Interviewer: What chemical problem does this site pose?

Designer: The target is a DUF5615 domain-containing protein from a Thermoproteota archaeon. The site mixes acidic and basic side chains with nonpolar groups and exposed backbone, across helices and loops. A nanobody has to fit that surface while compensating for the water it strips from polar groups. Every structure and effect on binding here comes from computation, not experiment.

Interviewer: The target sequence is: MKVLTVGDLGIRGADDEEVLEAAAGLRVPLLSLDVKDFSRLHVSWLNGRMAHFGIILVSTKSLRILGPGGVAARVVEVLGWYRGQTGWVHYV

The starting nanobody is: QVQLQESGGGLVQAGGSLRLSCAVSGITDNYYGVYWYRQAPGKQRELVAIITNKDRTIYADSAKGRFTISRDNTKNTVYLQMDNLKPEDTAVYYCNANYDFGHYWGQGTQVTVSS

Predicted complex (target, then binder):
């Protein structure tokens, strides 16, 4: 299972678009808790006709309800659903 | 039709420099990202550098401090300047453009760094 988190790309100084570009360059989905900003960025990429390899957005509510293990299990399931597809967003 | 053509590869001594070019045709605006990858024999293709549609640059750890990606929008060409080359940089180098809901590949250019 290959997914990129915001922390994997360095937290300080990297903006959300740089993070998404890096995930696209690595050809992996991006996992983030920053639901609002990455939802907005996804729309921006659609308008710019650019493709990423998927974004998984986890709300803080879902993280609290499911816990880290529950979120990890859901992420594995989602990666299986979208394997090989581009341009998708999935909310957990 | 989007097409990418790499050039500028060749044989170079360790410590030397090369500049690769990725000529992009079929795109008439500046809203595309370009990615440089490389693939050595027997290894998986790996990311080297990115220039975004806003001209920001991102480098893999292996490239930081030695490689520079840049774009000349008047020529629709993206460059990868490679300095202080090492034998482990020997690979086929590919460019890739992120445009029109897809990713487009060039055919690659060989870089060989001799010791």
């Amino acid at each position: 299972m290959k997914v990129l988190t915001v922390g994997d790309l360095g937290i300080r100084g990297a903006d959300d678009e740089e993070v998404l570009e890096a995930a696209a360059g690595l050809r992996v989905p991006l996992l983030s808790l920053d639901v609002k900003d990455f939802s907005r960025l996804h729309v921006s990429w659609l308008n710019g006709r650019m493709a990423h390899f998927g974004i998984i957005l986890v709300s803080t509510k879902s993280l609290r309800i499911l816990g880290p293990g529950g979120v990890a299990a859901r992420v594995v399931e989602v990666l299986g659903w979208y394997r090989g597809q581009t341009g998708w967003v999935h909310y957990v | 039709q989007v097409q990418l053509q790499e050039s500028g590869g060749g044989l170079v001594q360790a410590g030397g420099s090369l500049r690769l070019s990725c000529a992009v045709s079929g795109i008439t605006d500046n809203y595309y990202g370009v990615y440089w990858y490389r693939q050595a024999p027997g290894k998986q293709r790996e990311l080297v550098a990115i220039i975004t549609n806003k001209d920001r640059t991102i480098y893999a750890d292996s490239a930081k401090g030695r490689f520079t990606i840049s774009r000349d929008n008047t020529k629709n060409t993206v460059y990868l300047q490679m300095d202080n080359l090492k034998p482990e940089d020997t690979a086929v180098y590919y460019c890739n453009a992120n445009y029109d809901f897809g990713h487009y590949w060039g055919q690659g250019t060989q870089v060989t760094v001799s010791s």

Numbering runs sequentially along each chain, without an antibody scheme. How does the binder sit?

Designer: Its CDR2 loop faces the target's Asp15, Glu17, Glu18 and Glu21. CDR1 and framework residues cover target Gly25, and CDR3 follows the target from Leu46 to Phe53. Each mutant is made from the template, the best design so far, and compared with it.

Interviewer: So if I introduce Tyr35 to Arg and Phe101 to Gly, does binding go down?

Designer: Yes, predicted binding drops sharply. Binder Tyr35 hydrogen-bonds to target Glu21 and rests on Ala24 and Gly25, while binder Phe101 lies against target Leu46 and Arg49. Both rings disappear, but the mutant cannot be placed reliably, and the damage cannot be assigned to either mutation.

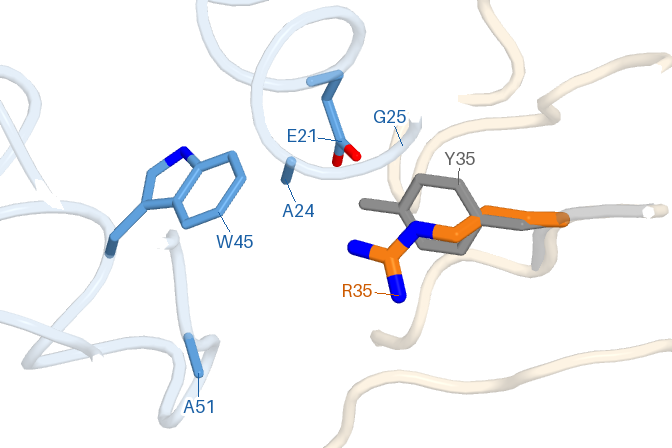
Tyr35 to Arg, overlaid on the template's pose near target Glu21, Ala24 and Gly25, with the old side chain gray, the new one orange and target residues blue. Each close-up shows one of several predicted models, with close polar atoms joined by dashes; the text follows the consensus of the predictions, so the two can differ.

Interviewer: Would Tyr99 to Leu with Phe101 to Glu be expected to raise or lower binding?

Designer: Lower it, most likely. Binder Tyr99 only grazes target Arg49, whereas Phe101 packs against it and Leu46. Putting a charge in place of that ring may be the costlier change, though the mutations come together and the new binding geometry is uncertain.

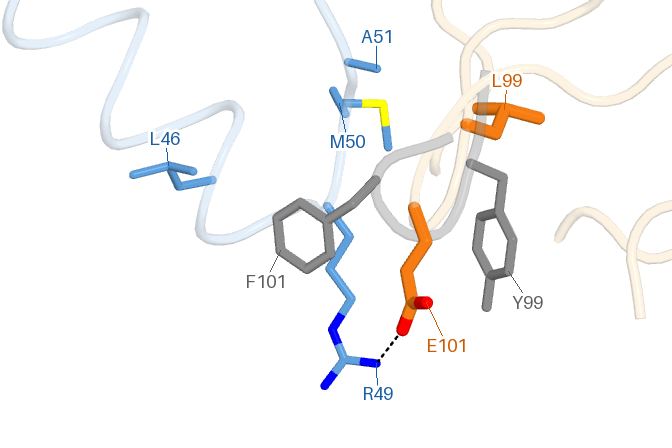
Tyr99 to Leu and Phe101 to Glu, with target Leu46, Arg49, Met50 and Ala51.

Interviewer: Characterise the outcome of Val34 to Leu with His103 to Phe.

Designer: Improved binding is predicted, and this becomes the template. Binder His103 hydrogen-bonds to the target's Ala51 backbone and touches its Phe53. Phenylalanine gives up the bond and packs against both residues. Binder Tyr37 also gains contact with target Arg27, while binder Tyr35 loses target Ala24. Position 34 has no steady target contact before or after, so I suspect the more hydrophobic ring helps, without excluding an indirect effect of Leu34.

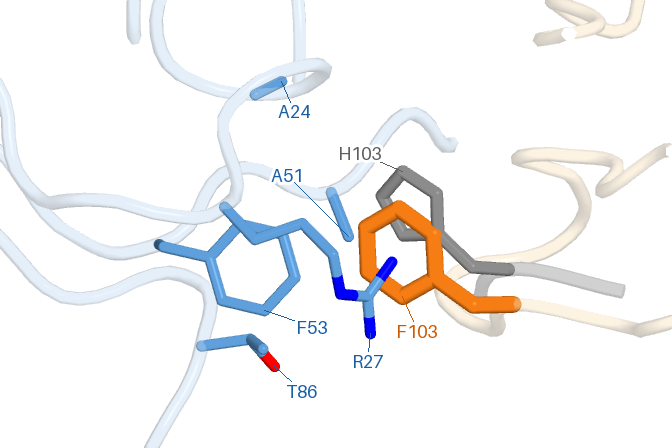
His103 to Phe, with target Arg27, Ala51 and Phe53.

Interviewer: With Leu34 to Met and Lys54 to Asp, would the binder hold on more firmly?

Designer: No, far less firmly in the prediction. Binder Lys54 forms a salt bridge with target Glu17, and aspartate would bring like charges together. Repulsion is plausible, but there is no dependable pose to show it, and Met34 may contribute.

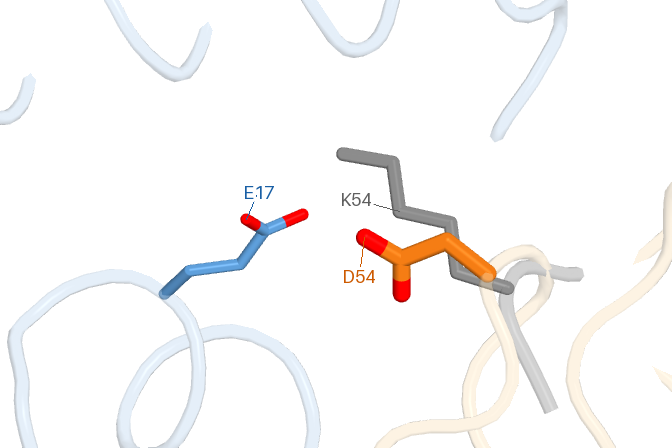
Lys54 to Asp, with target Glu17.

Interviewer: Rank Tyr35 to Arg alone against the template: which binds more strongly?

Designer: The template, by a wide computed margin. Binder Tyr35 lies over target Gly25, where the lack of a side chain lets a flat ring approach the helix. The mutant's position is unresolved, but flexible, charged arginine seems a poor substitute, even with target Glu21 nearby.

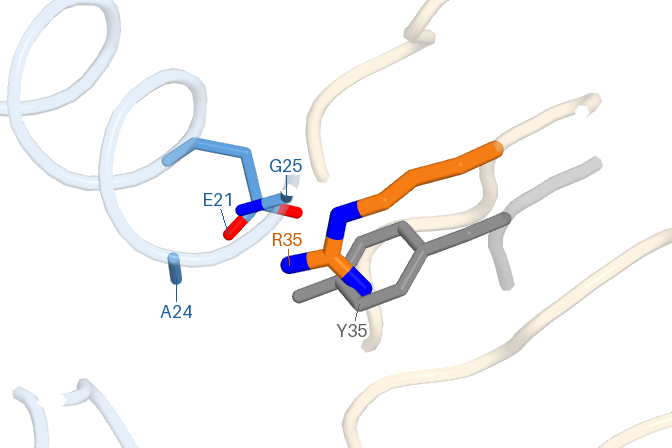
Tyr35 to Arg, with target Glu21, Ala24 and Gly25.

Interviewer: If I introduce Ile50 to Val, does binding go down?

Designer: Yes, it is predicted to drop. Binder Ile50 lightly touches target Glu21, Ala22 and Gly25. Valine, a carbon shorter, brushes only Glu21, and binder Tyr37 loses its contact with target Arg27. Even light contacts may help seat the binder.

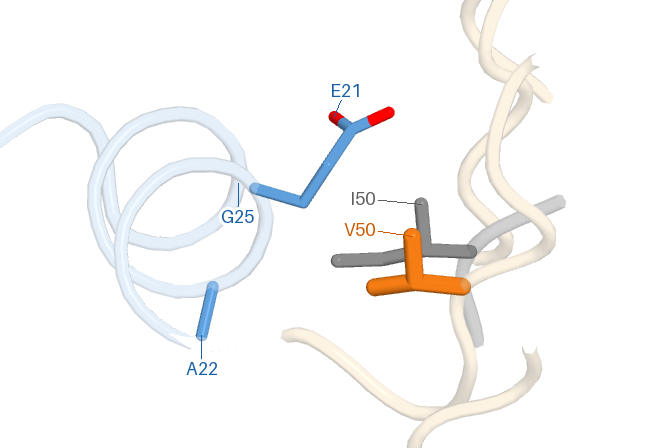
Ile50 to Val, with target Glu21, Ala22 and Gly25.

Interviewer: Would Ile50 to Leu with Ile58 to Lys raise or lower binding?

Designer: Lower it greatly, the prediction says. Binder Ile58 rests against target Glu18. Lysine might seem suited to that acid, but it replaces a branched packing surface, while leucine reshapes position 50 beside the target helix. Without a trustworthy pose, the cause stays open.

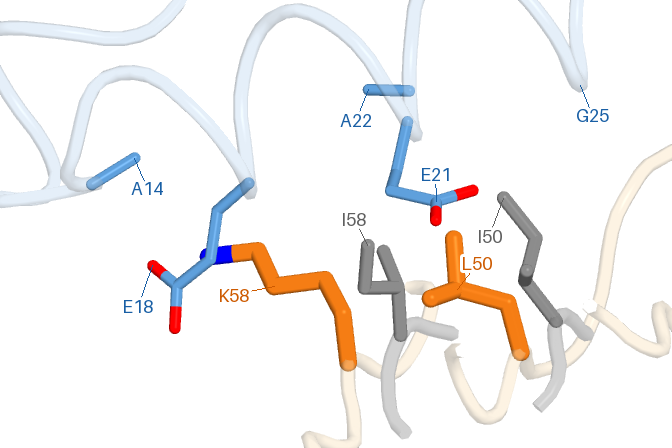
Ile50 to Leu and Ile58 to Lys, with target Glu18, Glu21, Ala22 and Gly25.

Interviewer: Characterise Asn53 to Ser with Phe103 to Ile.

Designer: Impaired binding, as modelled. Binder Asn53 skims target Met50, whereas serine hydrogen-bonds to target Glu21, whose backbone also gains a bond from binder Tyr35. However, Ile103 loses the ring's packing on target Ala51 and Phe53 and merely brushes Arg27. Binder Tyr37 and Leu47 also lose packing on target Arg27 and Gly25, respectively. The new bonds apparently fail to repay those losses.

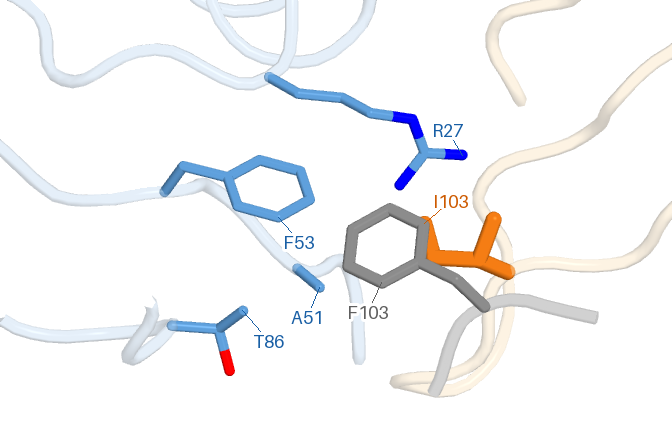
Phe103 to Ile, with target Arg27, Ala51 and Phe53.

Interviewer: Would Ile50 to Val with Phe103 to Ile give a firmer hold?

Designer: No, a much weaker one is expected. The mutations trim the side chain near target Ala22 and remove the ring against target Phe53. No reliable arrangement emerges, but their packing losses may compound.

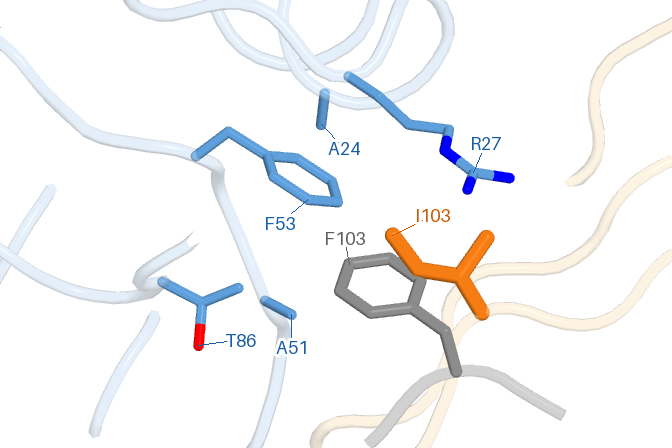
Phe103 to Ile, with target Ala24, Arg27, Ala51 and Phe53.

Interviewer: Which binds more strongly, the Asn96 to Arg mutant or the template?

Designer: The template is predicted to be far stronger. Binder Asn96 just reaches target Arg27. Arginine would add bulk and positive charge beside it, so crowding or repulsion is a reasonable inference, although the mutant's placement is uncertain.

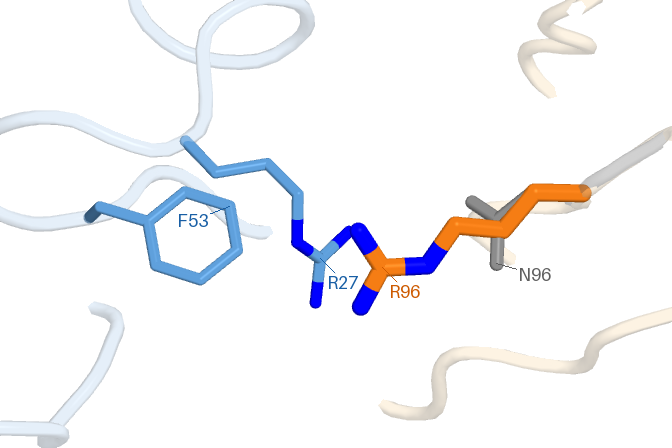
Asn96 to Arg, overlaid on the template's pose, with target Arg27 and Phe53.

Interviewer: If I introduce Ile50 to Asn and Lys54 to Gln, does binding go down?

Designer: Yes, computed binding falls steeply. Glutamine cannot keep the salt bridge to target Glu17, and asparagine puts a polar amide where isoleucine skims target Ala22 and Gly25. Either could hurt, and no convincing complex is available to separate them.

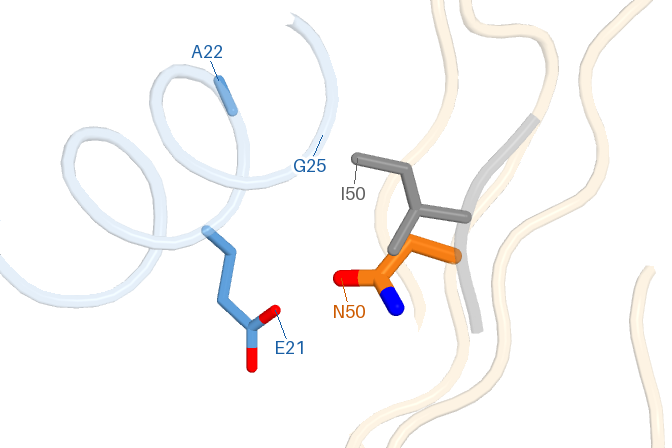
Ile50 to Asn, with target Glu21, Ala22 and Gly25.

Interviewer: Would Asn53 to Pro be expected to raise or lower binding?

Designer: Raise it, most likely, so Pro53 joins Leu34 and Phe103 in the template. Where asparagine hardly reaches target Met50, proline packs against it. Its nonpolar ring suits methionine, and its restricted backbone may also steady CDR2.

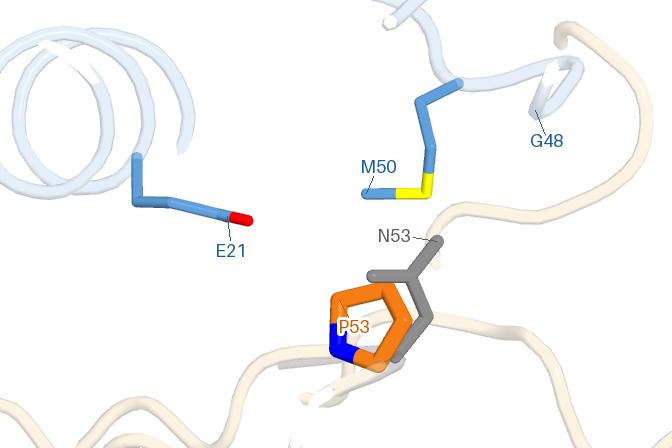
Asn53 to Pro, with target Glu21, Gly48 and Met50.

Interviewer: Characterise the outcome of Asn98 to Gln.

Designer: Severely impaired binding is predicted. Both amides pack against target Met50 and Ala51 and hydrogen-bond to the Ala51 backbone, and binder Asp100 even gains packing on target Arg49. The contacts do not explain this result.

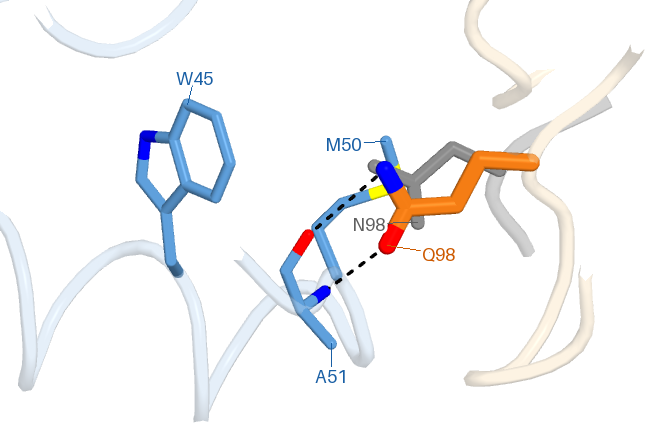
Asn98 to Gln, with target Trp45, Met50 and Ala51.

Interviewer: With Asp100 to Ser and Phe103 to Tyr, would the binder hold more firmly?

Designer: No, less firmly, as modelled. Serine keeps the backbone hydrogen bond to target Arg49 but loses aspartate's salt bridge. Tyrosine preserves packing on target Ala51 and Phe53 and adds a hydrogen bond to the Ala51 backbone. The lost charge pair is the likelier cause, though neither mutation is isolated.

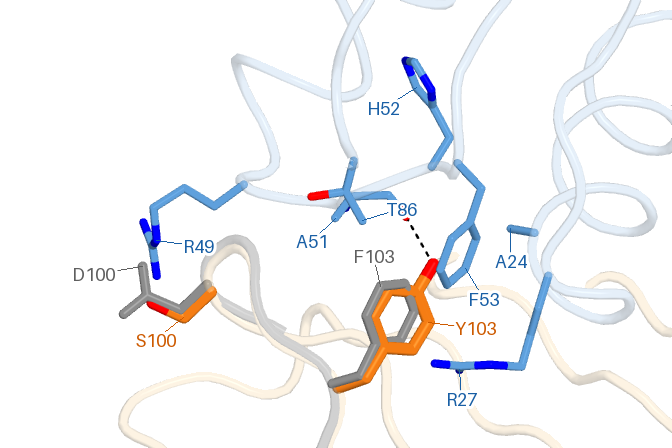
Asp100 to Ser and Phe103 to Tyr, with target Arg49, Ala51 and Phe53.

Interviewer: Rank Tyr32 to Asp with Phe101 to Tyr against the template.

Designer: The template leads by far in predicted binding. Binder Tyr32 grazes target Met50, and Phe101 sits against target Leu46 and Arg49. Both mutations add polarity near nonpolar side chains, which may be costly, but the mutant has no well-defined pose and either could be responsible.

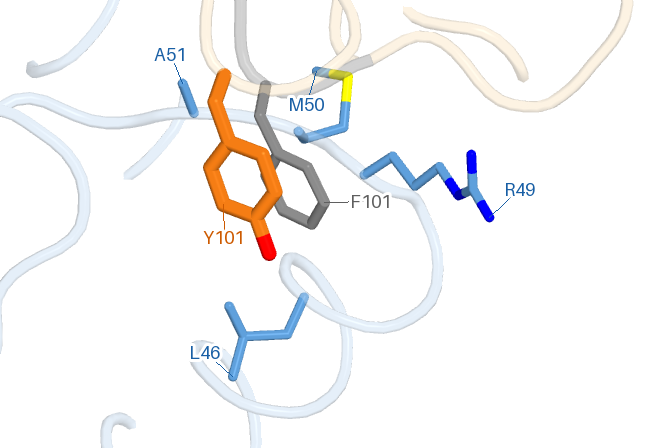
Phe101 to Tyr, overlaid on the template's pose, with target Leu46, Arg49 and Met50.

Interviewer: If I introduce Asn98 to Phe, does binding go down?

Designer: Yes, a large drop is predicted. Phenylalanine's side chain cannot hydrogen-bond to the target's Ala51 backbone and needs much more room beside Met50. Its placement is unclear, but since glutamine also fares badly, I infer a tight size limit.

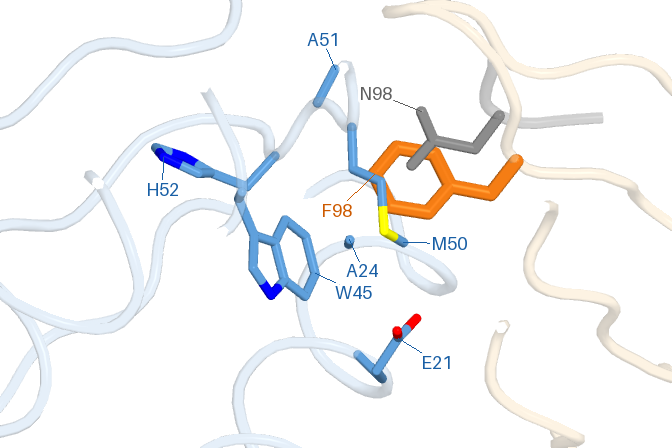
Asn98 to Phe, with target Trp45, Met50 and Ala51.

Interviewer: Would Tyr35 to Val raise or lower binding?

Designer: Lower it markedly, by the prediction. Valine probably cannot cover target Gly25 as the ring does, although no reliable pose confirms that. Taken with arginine, this suggests that neither length nor hydrophobicity alone replaces tyrosine.

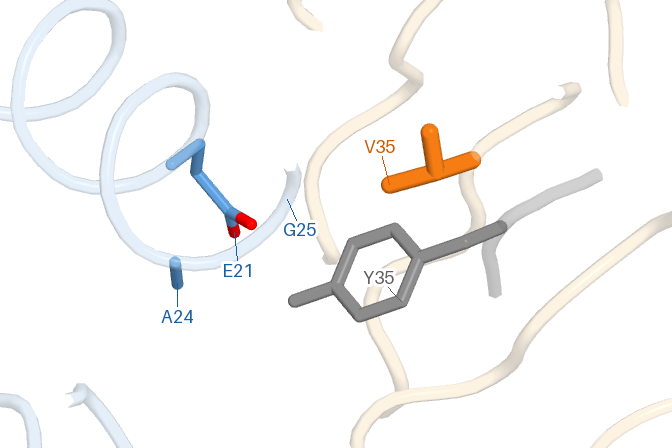
Tyr35 to Val, with target Glu21, Ala24 and Gly25.

Interviewer: Characterise Phe101 to Glu on its own.

Designer: Greatly impaired binding, as computed. Glutamate keeps the packing and backbone hydrogen bond with target Arg49 and adds a salt bridge to it, but loses target Leu46. The charge pair apparently cannot replace the ring's nonpolar contact, perhaps because shedding water from a carboxylate is costly.

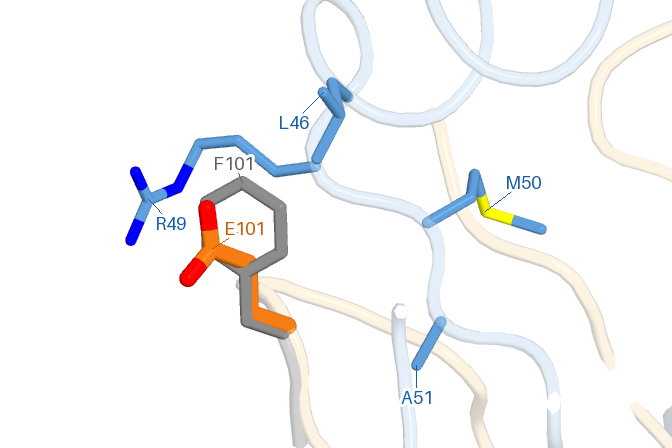
Phe101 to Glu, with target Leu46 and Arg49.

Interviewer: Which design comes out best overall?

Designer: The one carrying Val34 to Leu, Asn53 to Pro and His103 to Phe. It has a confidently modelled interface and is predicted to bind far better than the start.

Its sequence is: QVQLQESGGGLVQAGGSLRLSCAVSGITDNYYGLYWYRQAPGKQRELVAIITPKDRTIYADSAKGRFTISRDNTKNTVYLQMDNLKPEDTAVYYCNANYDFGFYWGQGTQVTVSS

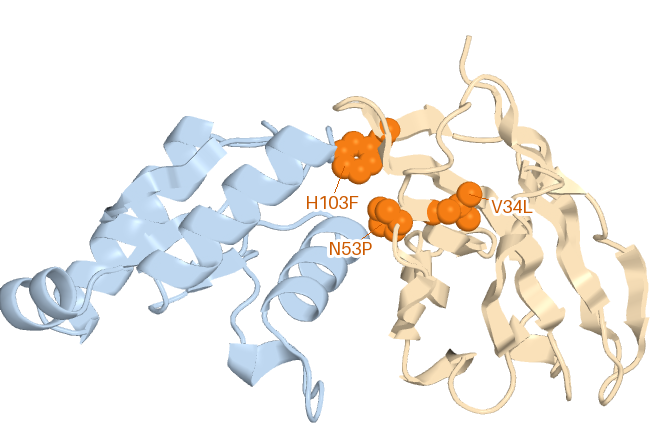
The whole final complex, with the target pale blue, the binder pale orange and the side chains that differ from the start as orange spheres.

Interviewer: What does this target want from a binder?

Designer: The predictions favor close packing flanked by matched charges. Over the target helix around Gly25, they favor binder Tyr35 and Ile50, alongside the untested framework contacts of Tyr37 and Leu47. They favor proline at binder position 53 against target Met50, and phenylalanines at 101 and 103, the former against target Leu46 and Arg49, the latter against target Ala51 and Phe53. Binder position 98 suits a small amide that bonds to the target backbone.

For charge, they favor keeping binder Lys54 opposite target Glu17 and binder Asp100 opposite target Arg49, though that evidence comes from paired mutations. Binder Arg56, never varied, pairs with target Asp15 and Glu18. They argue against enlarging binder Asn98, placing arginine beside target Arg27, or trading aromatic packing for an extra hydrogen bond or salt bridge.